Mutating a nanobody against a PE family protein

The target was a PE family protein, or possibly one domain of it: MTVIEVDPDGLSRSGRALEGAATRFGQAISAFQAELAAFGRPWGSDDIGSLIGAAHDEVSAFAFECFDSALQEIAAAGTDLTDMATRYAEIEAAIKQGFDGLHQALGD

The starting design was a 117-residue nanobody: QLQLVESGGGLVQAGGSMRLSCAASGFRIFANIGWHRQAPGKQRELVAKIGALTTYYDDSVKGRFTISRDNTKNTVYLQMNSLKVEDTAVYYCAATQRRGGRSVDYWGQGTQVTVSS

In silico complex, binder last:
């Protein structure tokens, strides 16, 4: 049997850290996207250049959709950890209130 | 507390321009935020959406509408140019966030846009 030990403050810190990591990753990828846009279309507009451009546009759109999805999942994981920490803190408070109520009833 | 508040709607002549704002309090800067519209007697439809790295536009507004985000103000904008009478609708700001493995949708109250001929 495995004993589950929970540190609500540690969960909250981990959740905020994960959200921060997602933010920094998103900012880095956004900067990269801007750099790609600033290069323009170096392959030209002739028949071969147009084929390269179409392939580039398709691959780039797919890649940034994947990055967007990954960012959303990382951020959601961070929020879920913070929600868990809040829920554990609520349960601990409810148990304490029930225990304090029992102690009050018995002490008289 | 998560809240979406639209502003900027009103009356405009066809061919004119208008900018809608959506103040997105409490949402992360990567939240998927979009504009939907509902014309009288029609179903609500997605007009434009902005994610962290991507944008989407309905074909009926491509080239005329631009969605953008100012993360320092937690605000998403919809710039509407070359407006047509057909763009008359109530415009709603909406956001989707994943929580507990589910997608949760949030909606504003809407702002009226009326395009007169």
């Amino acid at each position: 049997m495995t004993v589950i030990e929970v540190d609500p403050d540690g969960l909250s810190r981990s959740g905020r850290a994960l959200e921060g990591a997602a933010t920094r990753f998103g900012q880095a990828i956004s900067a990269f996207q801007a750099e790609l846009a600033a290069f323009g279309r170096p392959w030209g507009s002739d028949d071969i250049g147009s084929l390269i451009g179409a392939a580039h546009d398709e691959v780039s759109a797919f890649a940034f959709e994947c990055f967007d999805s990954a960012l959303q999942e990382i951020a959601a994981a961070g929020t879920d950890l913070t929600d868990m920490a809040t829920r554990y803190a609520e349960i601990e408070a409810a148990i304490k209130q029930g225990f304090d109520g029992l102690h009050q009833a018995l002490g008289d | 507390q998560l809240q979406l508040v639209e502003s900027g709607g009103g009356l405009v002549q066809a061919g004119g321009s208008m900018r809608l704002s959506c103040a997105a309090s409490g949402f992360r800067i990567f939240a998927n935020i979009g504009w939907h519209r509902q014309a009288p007697g029609k179903q609500r439809e997605l007009v434009a959406k902005i994610g962290a790295l991507t944008t989407y536009y309905d074909d009926s507004v491509k080239g005329r509408f631009t969605i953008s985000r100012d993360n320092t103000k937690n605000t998403v904008y919809l710039q509407m140019n070359s407006l047509k009478v057909e763009d008359t609708a109530v415009y709603y700001c909406a956001a989707t966030q994943r929580r507990g493995g589910r997608s949760v949708d949030y909606w504003g109250q809407g702002t009226q846009v009326t395009v007169s001929s």

No binder here was made or tested, so all structures and binding effects are computed predictions. Residues are numbered sequentially along each chain, not by an antibody scheme.

All three binding loops sat against a helical, acidic face of the target. In CDR1, Arg28 hydrogen-bonded to target Thr79, and Phe30 lay against target Ala22, Thr23 and Gly26. In CDR2, Ala52, Leu53 and Thr54 gathered around target Asp68. In CDR3, Arg98 and Arg99 formed salt bridges with target Glu73 and Asp83, respectively, while the Gly100 backbone hydrogen-bonded to target Asp80. Each variant was compared with the parent sequence, meaning the best design up to that point.

1. The binding prediction for Arg99Leu was a loss. Leucine could not replace the salt bridge to target Asp83, a plausible cause, although the variant could not be placed reliably on the target. Arg99 stayed.

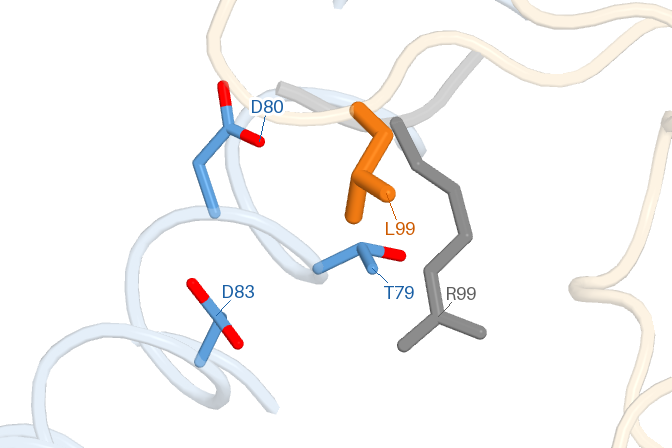
Arg99Leu beside target Thr79, Asp80 and Asp83, with the old side chain gray, the new one orange and target residues blue. Throughout, dashed lines are the polar contacts of just the one model drawn; the text goes by what most predictions agree on, which may be fewer bonds.

2. Predicted binding after Gln97Glu/Arg98Lys was on par with that of the parent sequence. Lysine kept the positive charge and the salt bridge to target Glu73, and neither residue at binder position 97 made a lasting contact. The pair was not adopted.

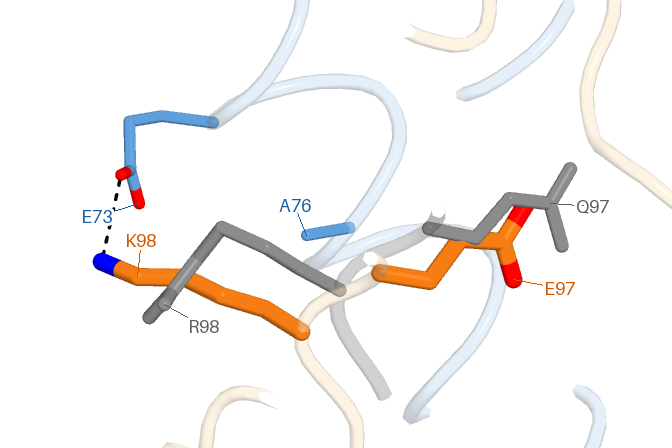
Gln97Glu/Arg98Lys with target Glu73 and Ala76.

3. The Ala52Thr/Leu53His form was predicted to grip the target far more tightly. Thr52 added packing against target Leu71. Where leucine's side chain had offered only nonpolar contact, histidine could both pack and hydrogen-bond, and it gained bonds to target Ser30 and Asp68 and to the backbone of Gly26 and Ser30. Binder Phe30 also shifted, and Asn32 gained a bond to target Gln72. The two mutations shared the credit and entered the parent sequence together.

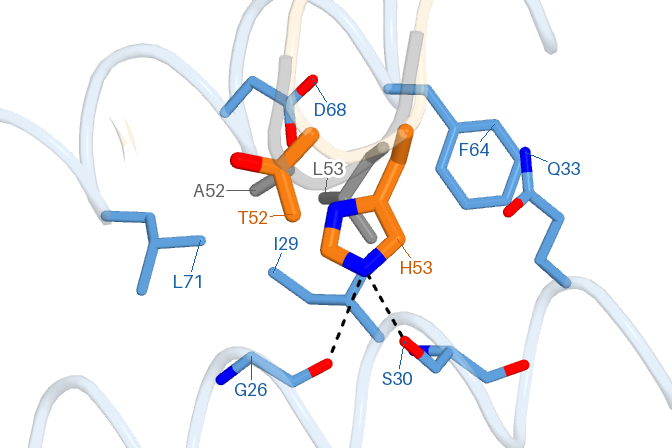
Ala52Thr/Leu53His among target Gly26, Ser30, Asp68 and Leu71.

4. Swapped into the parent sequence, His53Gln/Thr54Tyr severely impaired predicted binding. Both original side chains had hydrogen-bonded to target Asp68, so disruption there was a likely cause, but no dependable model of the new complex emerged. The pair was dropped.

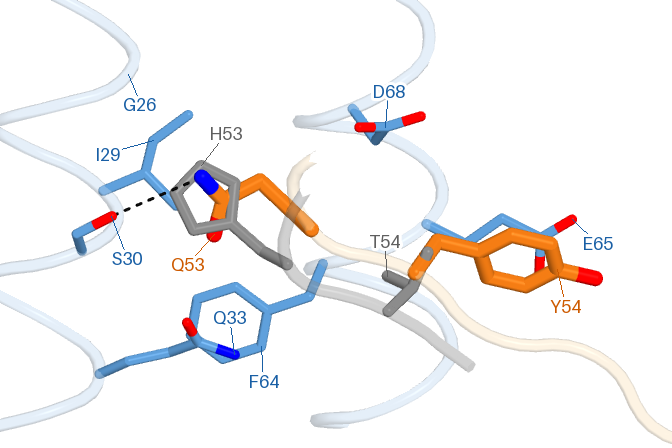
His53Gln/Thr54Tyr with target Ser30, Phe64, Glu65 and Asp68.

5. For Thr52Val/Thr96Tyr, the computed result was a loss of binding. Val52 kept threonine's contacts, and Tyr96 gained a backbone hydrogen bond to target Gln72. Further along CDR3, however, Arg98 lost its salt bridge to target Glu73, and Gly100 traded its bond to target Asp80 for one to Glu73. The bulky tyrosine may have displaced the loop, though its effect was not isolated. Neither mutation was kept.

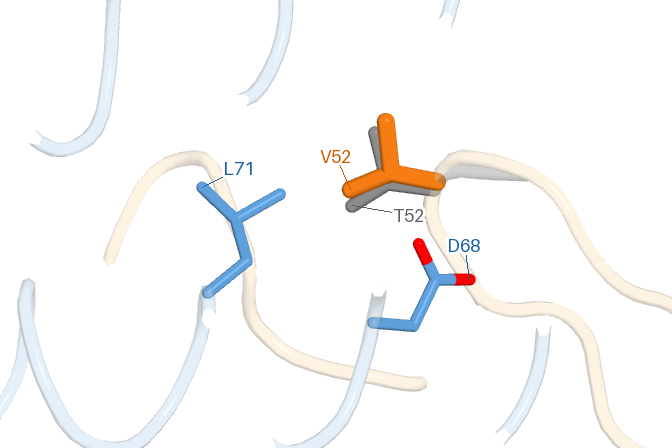
Thr52Val beside target Asp68 and Leu71.

6. Modelled binding after Arg98Thr was worse than that of the parent sequence. The short, neutral threonine only grazed target Glu73 and Ala76, and the salt bridge disappeared. Given the earlier tolerance of lysine, this suggested a need for reach and positive charge. Arg98 remained.

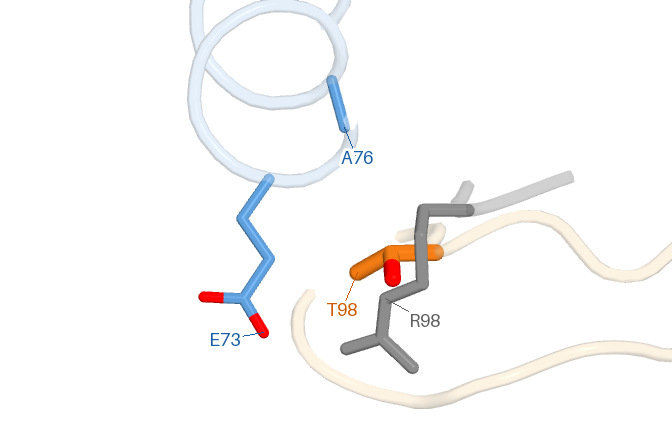
Arg98Thr beside target Glu73 and Ala76.

7. The Phe30Tyr/Thr54Asp form was expected to hold the target far less tightly, and was discarded. Phe30 had rested on target Ala22, Leu71 and Ala75, and Thr54 had contacted target Phe64, Glu65 and Asp68. An aspartate beside two acidic residues could have been repelled, but the variant's placement was uncertain and the two effects could not be separated.

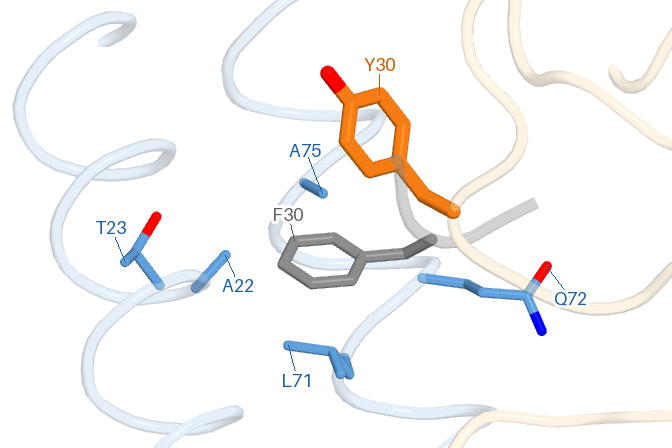
Phe30Tyr, laid onto the earlier design's pose, with target Ala22, Leu71, Gln72 and Ala75.

8. Introduced alone, His53Tyr sharply weakened predicted binding. Tyrosine still packed in the site and bonded to the backbone of target Gly26, but lost histidine's hydrogen bonds to target Ser30 and Asp68. An aromatic ring was apparently insufficient without histidine's size and arrangement of polar atoms. His53 stayed.

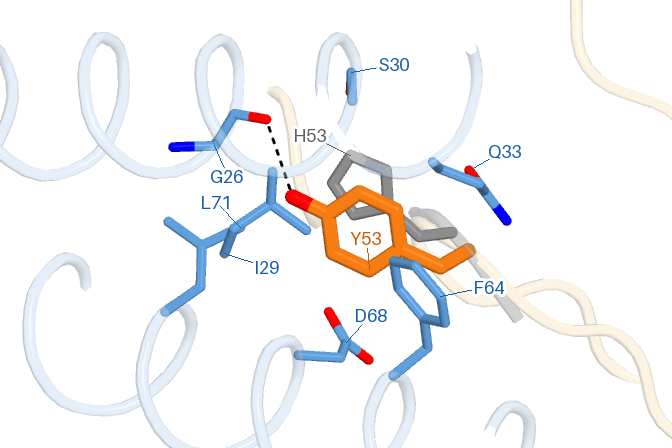
His53Tyr among target Gly26, Ser30, Phe64 and Asp68.

9. The binding prediction for Gly100Tyr was a gain. The backbone bond to target Asp80 survived, and the new ring lay against target Asp80 and Met84, probably covering surface that glycine could not reach. Binder Arg99 also gained a salt bridge to target Asp80. Tyr100 joined the parent sequence.

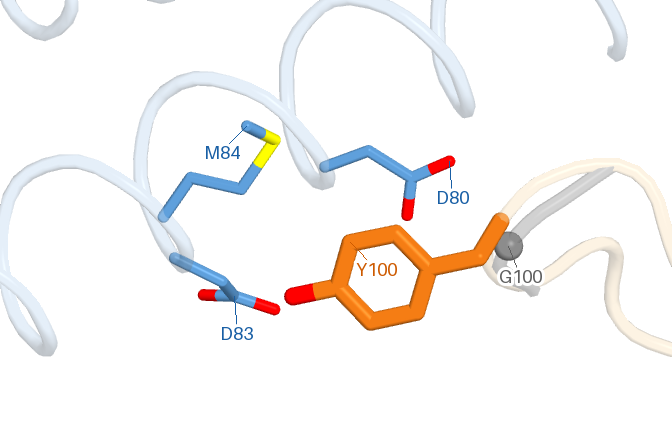
Gly100Tyr beside target Asp80, Asp83 and Met84.

10. Computed binding after His53Lys was far worse than that of the parent sequence, and the mutation was dropped. No trustworthy placement was found. Although a positive charge might seem suited to target Asp68, flexible lysine presumably could not reproduce histidine's packing and several hydrogen bonds.

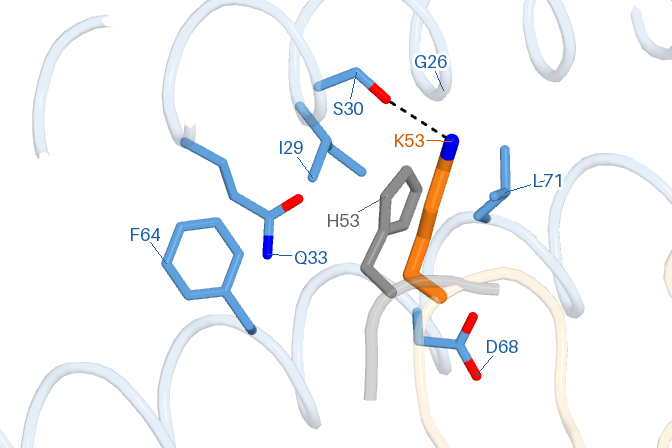
His53Lys among target Ile29, Ser30, Gln33 and Asp68.

11. The Asn32Asp/Gly101Ala form was predicted to grip about as tightly as the parent sequence. In CDR1, Asp32 preserved the hydrogen bond to target Gln72, while in CDR3, Ala101 only brushed target Asp80, as glycine had. Neither was carried forward.

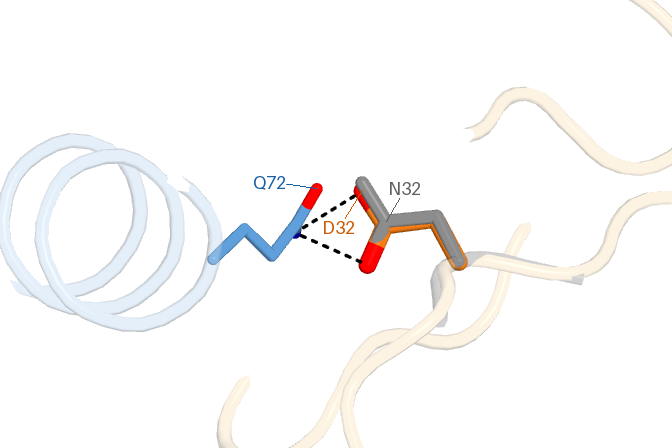
Asn32Asp beside target Gln72.

12. Placed in the parent sequence, Arg98Lys/Tyr100Ser impaired modelled binding. Lys98 kept the salt bridge to target Glu73. Ser100 kept the backbone bond but lost the ring's packing against target Asp80 and Met84, and binder Arg99 lost its bridge to Asp80. These contacts pointed toward the serine without proving it responsible. The pair was set aside.

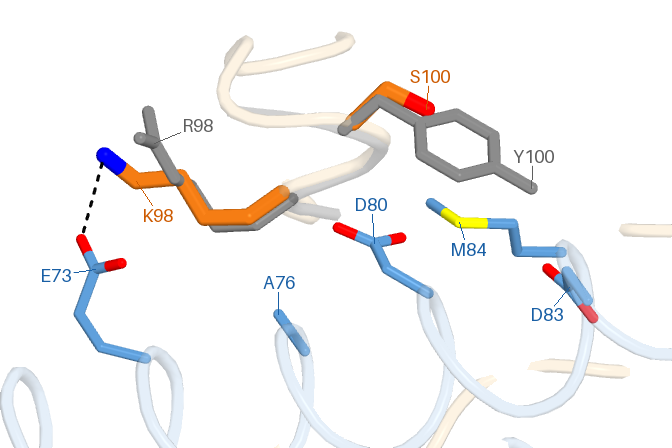
Arg98Lys/Tyr100Ser with target Glu73, Asp80 and Met84.

13. For Asn32Pro, the computed result was a gain in binding. Proline gave up the hydrogen bond to target Gln72 and made little contact itself. Binder Arg28 gained a salt bridge to target Asp80, while Arg99 lost its own. Proline's constrained backbone may have favored a useful CDR1 shape, but the contacts alone did not explain the gain. Pro32 was carried forward.

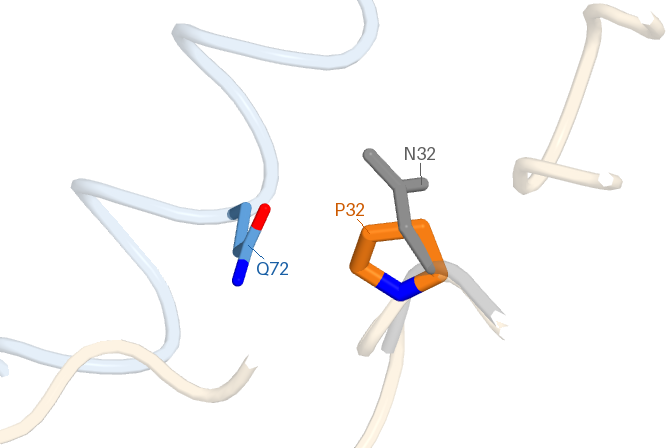
Asn32Pro beside target Gln72.

14. Predicted binding after Arg28His/Thr54Asn fell far below that of the parent sequence. His28 lay against target Gln72 and Ala75, without arginine's salt bridges to Asp80 and Asp83. Asn54 lost threonine's hydrogen bonds to target Asp68 and its close packing against Phe64 and Glu65. Either loss could have mattered, and both mutations were rejected.

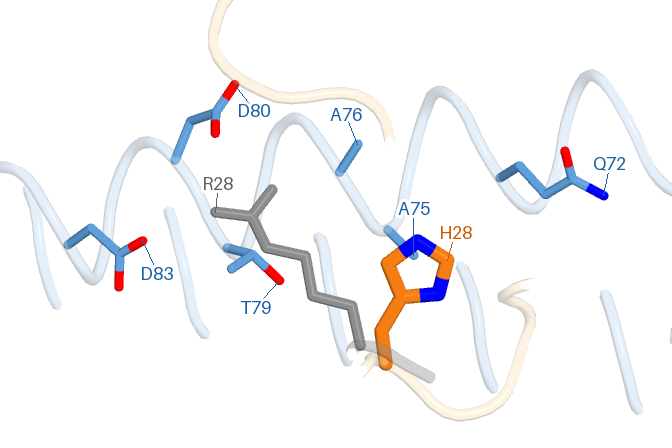
Arg28His with target Gln72, Ala75, Asp80 and Asp83.

15. The Arg99Val/Tyr100Ser form was expected to hold the target about as tightly as the parent sequence. By now Arg99 scarcely reached target Asp80, so valine had little contact to lose. Ser100 again gave up packing against target Asp80 and Met84, while binder Arg28 gained a bond to the backbone of target Ala76. Why the pair tolerated losing the ring was unclear. The parent sequence was unchanged.

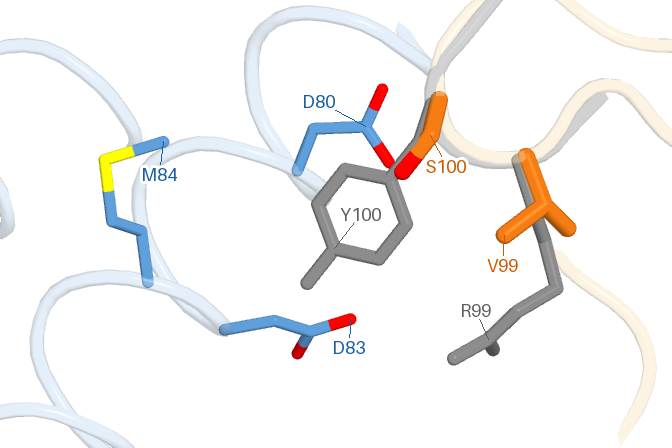
Arg99Val/Tyr100Ser with target Asp80, Asp83 and Met84.

16. Swapped into the parent sequence, Phe30Tyr/Gln97Glu boosted predicted binding, and both mutations were kept. Tyr30 still lay against target Leu71 and Ala75 but exchanged Ala22 for Gln72, a neighbor that might suit its more polar ring. Glu97, like glutamine, only skimmed target Gln72. Neither mutation was isolated, but the result cast further suspicion on Thr54Asp in variant 7, albeit in a different background.

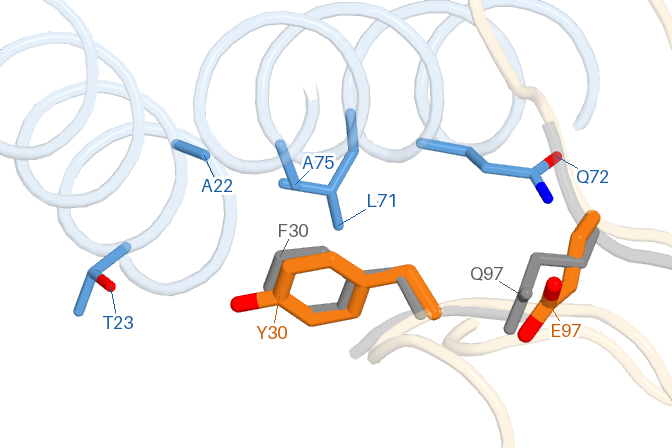
Phe30Tyr/Gln97Glu with target Ala22, Leu71, Gln72 and Ala75.

17. The binding prediction for Tyr100Thr was a large loss. Threonine added a hydrogen bond to target Asp80 but lost the packing against Asp80 and Met84, and new polar contacts from binder Arg98 and Arg99 did not compensate. The ring seemed valuable here, although variant 15 suggested that its worth depended on the surrounding sequence. Tyr100 stayed.

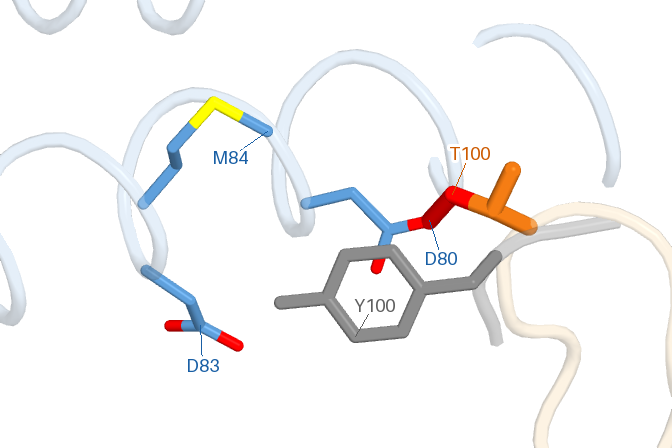
Tyr100Thr beside target Asp80, Asp83 and Met84.

The best design overall was variant 16, carrying Phe30Tyr/Asn32Pro/Ala52Thr/Leu53His/Gln97Glu/Gly100Tyr. Its interface was modelled with confidence, and its predicted binding was far better than that of the starting design.

Its sequence was: QLQLVESGGGLVQAGGSMRLSCAASGFRIYAPIGWHRQAPGKQRELVAKIGTHTTYYDDSVKGRFTISRDNTKNTVYLQMNSLKVEDTAVYYCAATERRYGRSVDYWGQGTQVTVSS

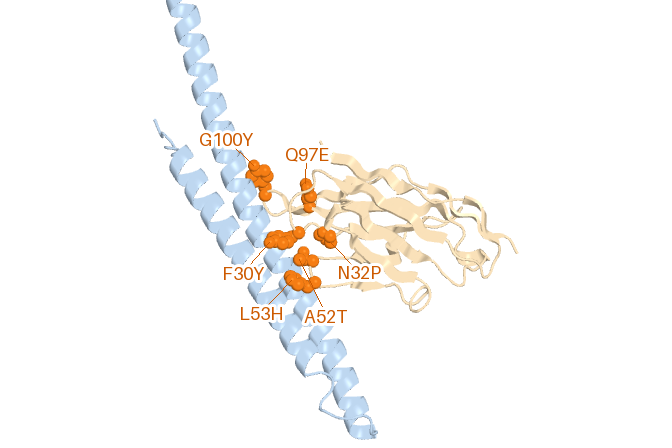
The whole final complex, with the target pale blue, the binder pale orange and side chains that differ from the start as orange spheres.

Against this target, the predictions favored a CDR2 with compact, hydrogen-bonding side chains around target Asp68: histidine at binder position 53, flanked by threonines. They favored long, positive side chains at binder position 98, facing target Glu73, and probably at 28, facing target Asp80 and Asp83. They also favored tyrosine at binder position 100 to cover target Met84, proline at 32, and Tyr30 together with Glu97.

The predictions argued against tyrosine or lysine at binder position 53, a short neutral residue at 98 and, in most backgrounds tried, a small residue at 100. Every variant that replaced Thr54 was predicted to bind far worse, though each carried a second mutation. Binder position 101 appeared more forgiving, as did 99 once it no longer formed a salt bridge.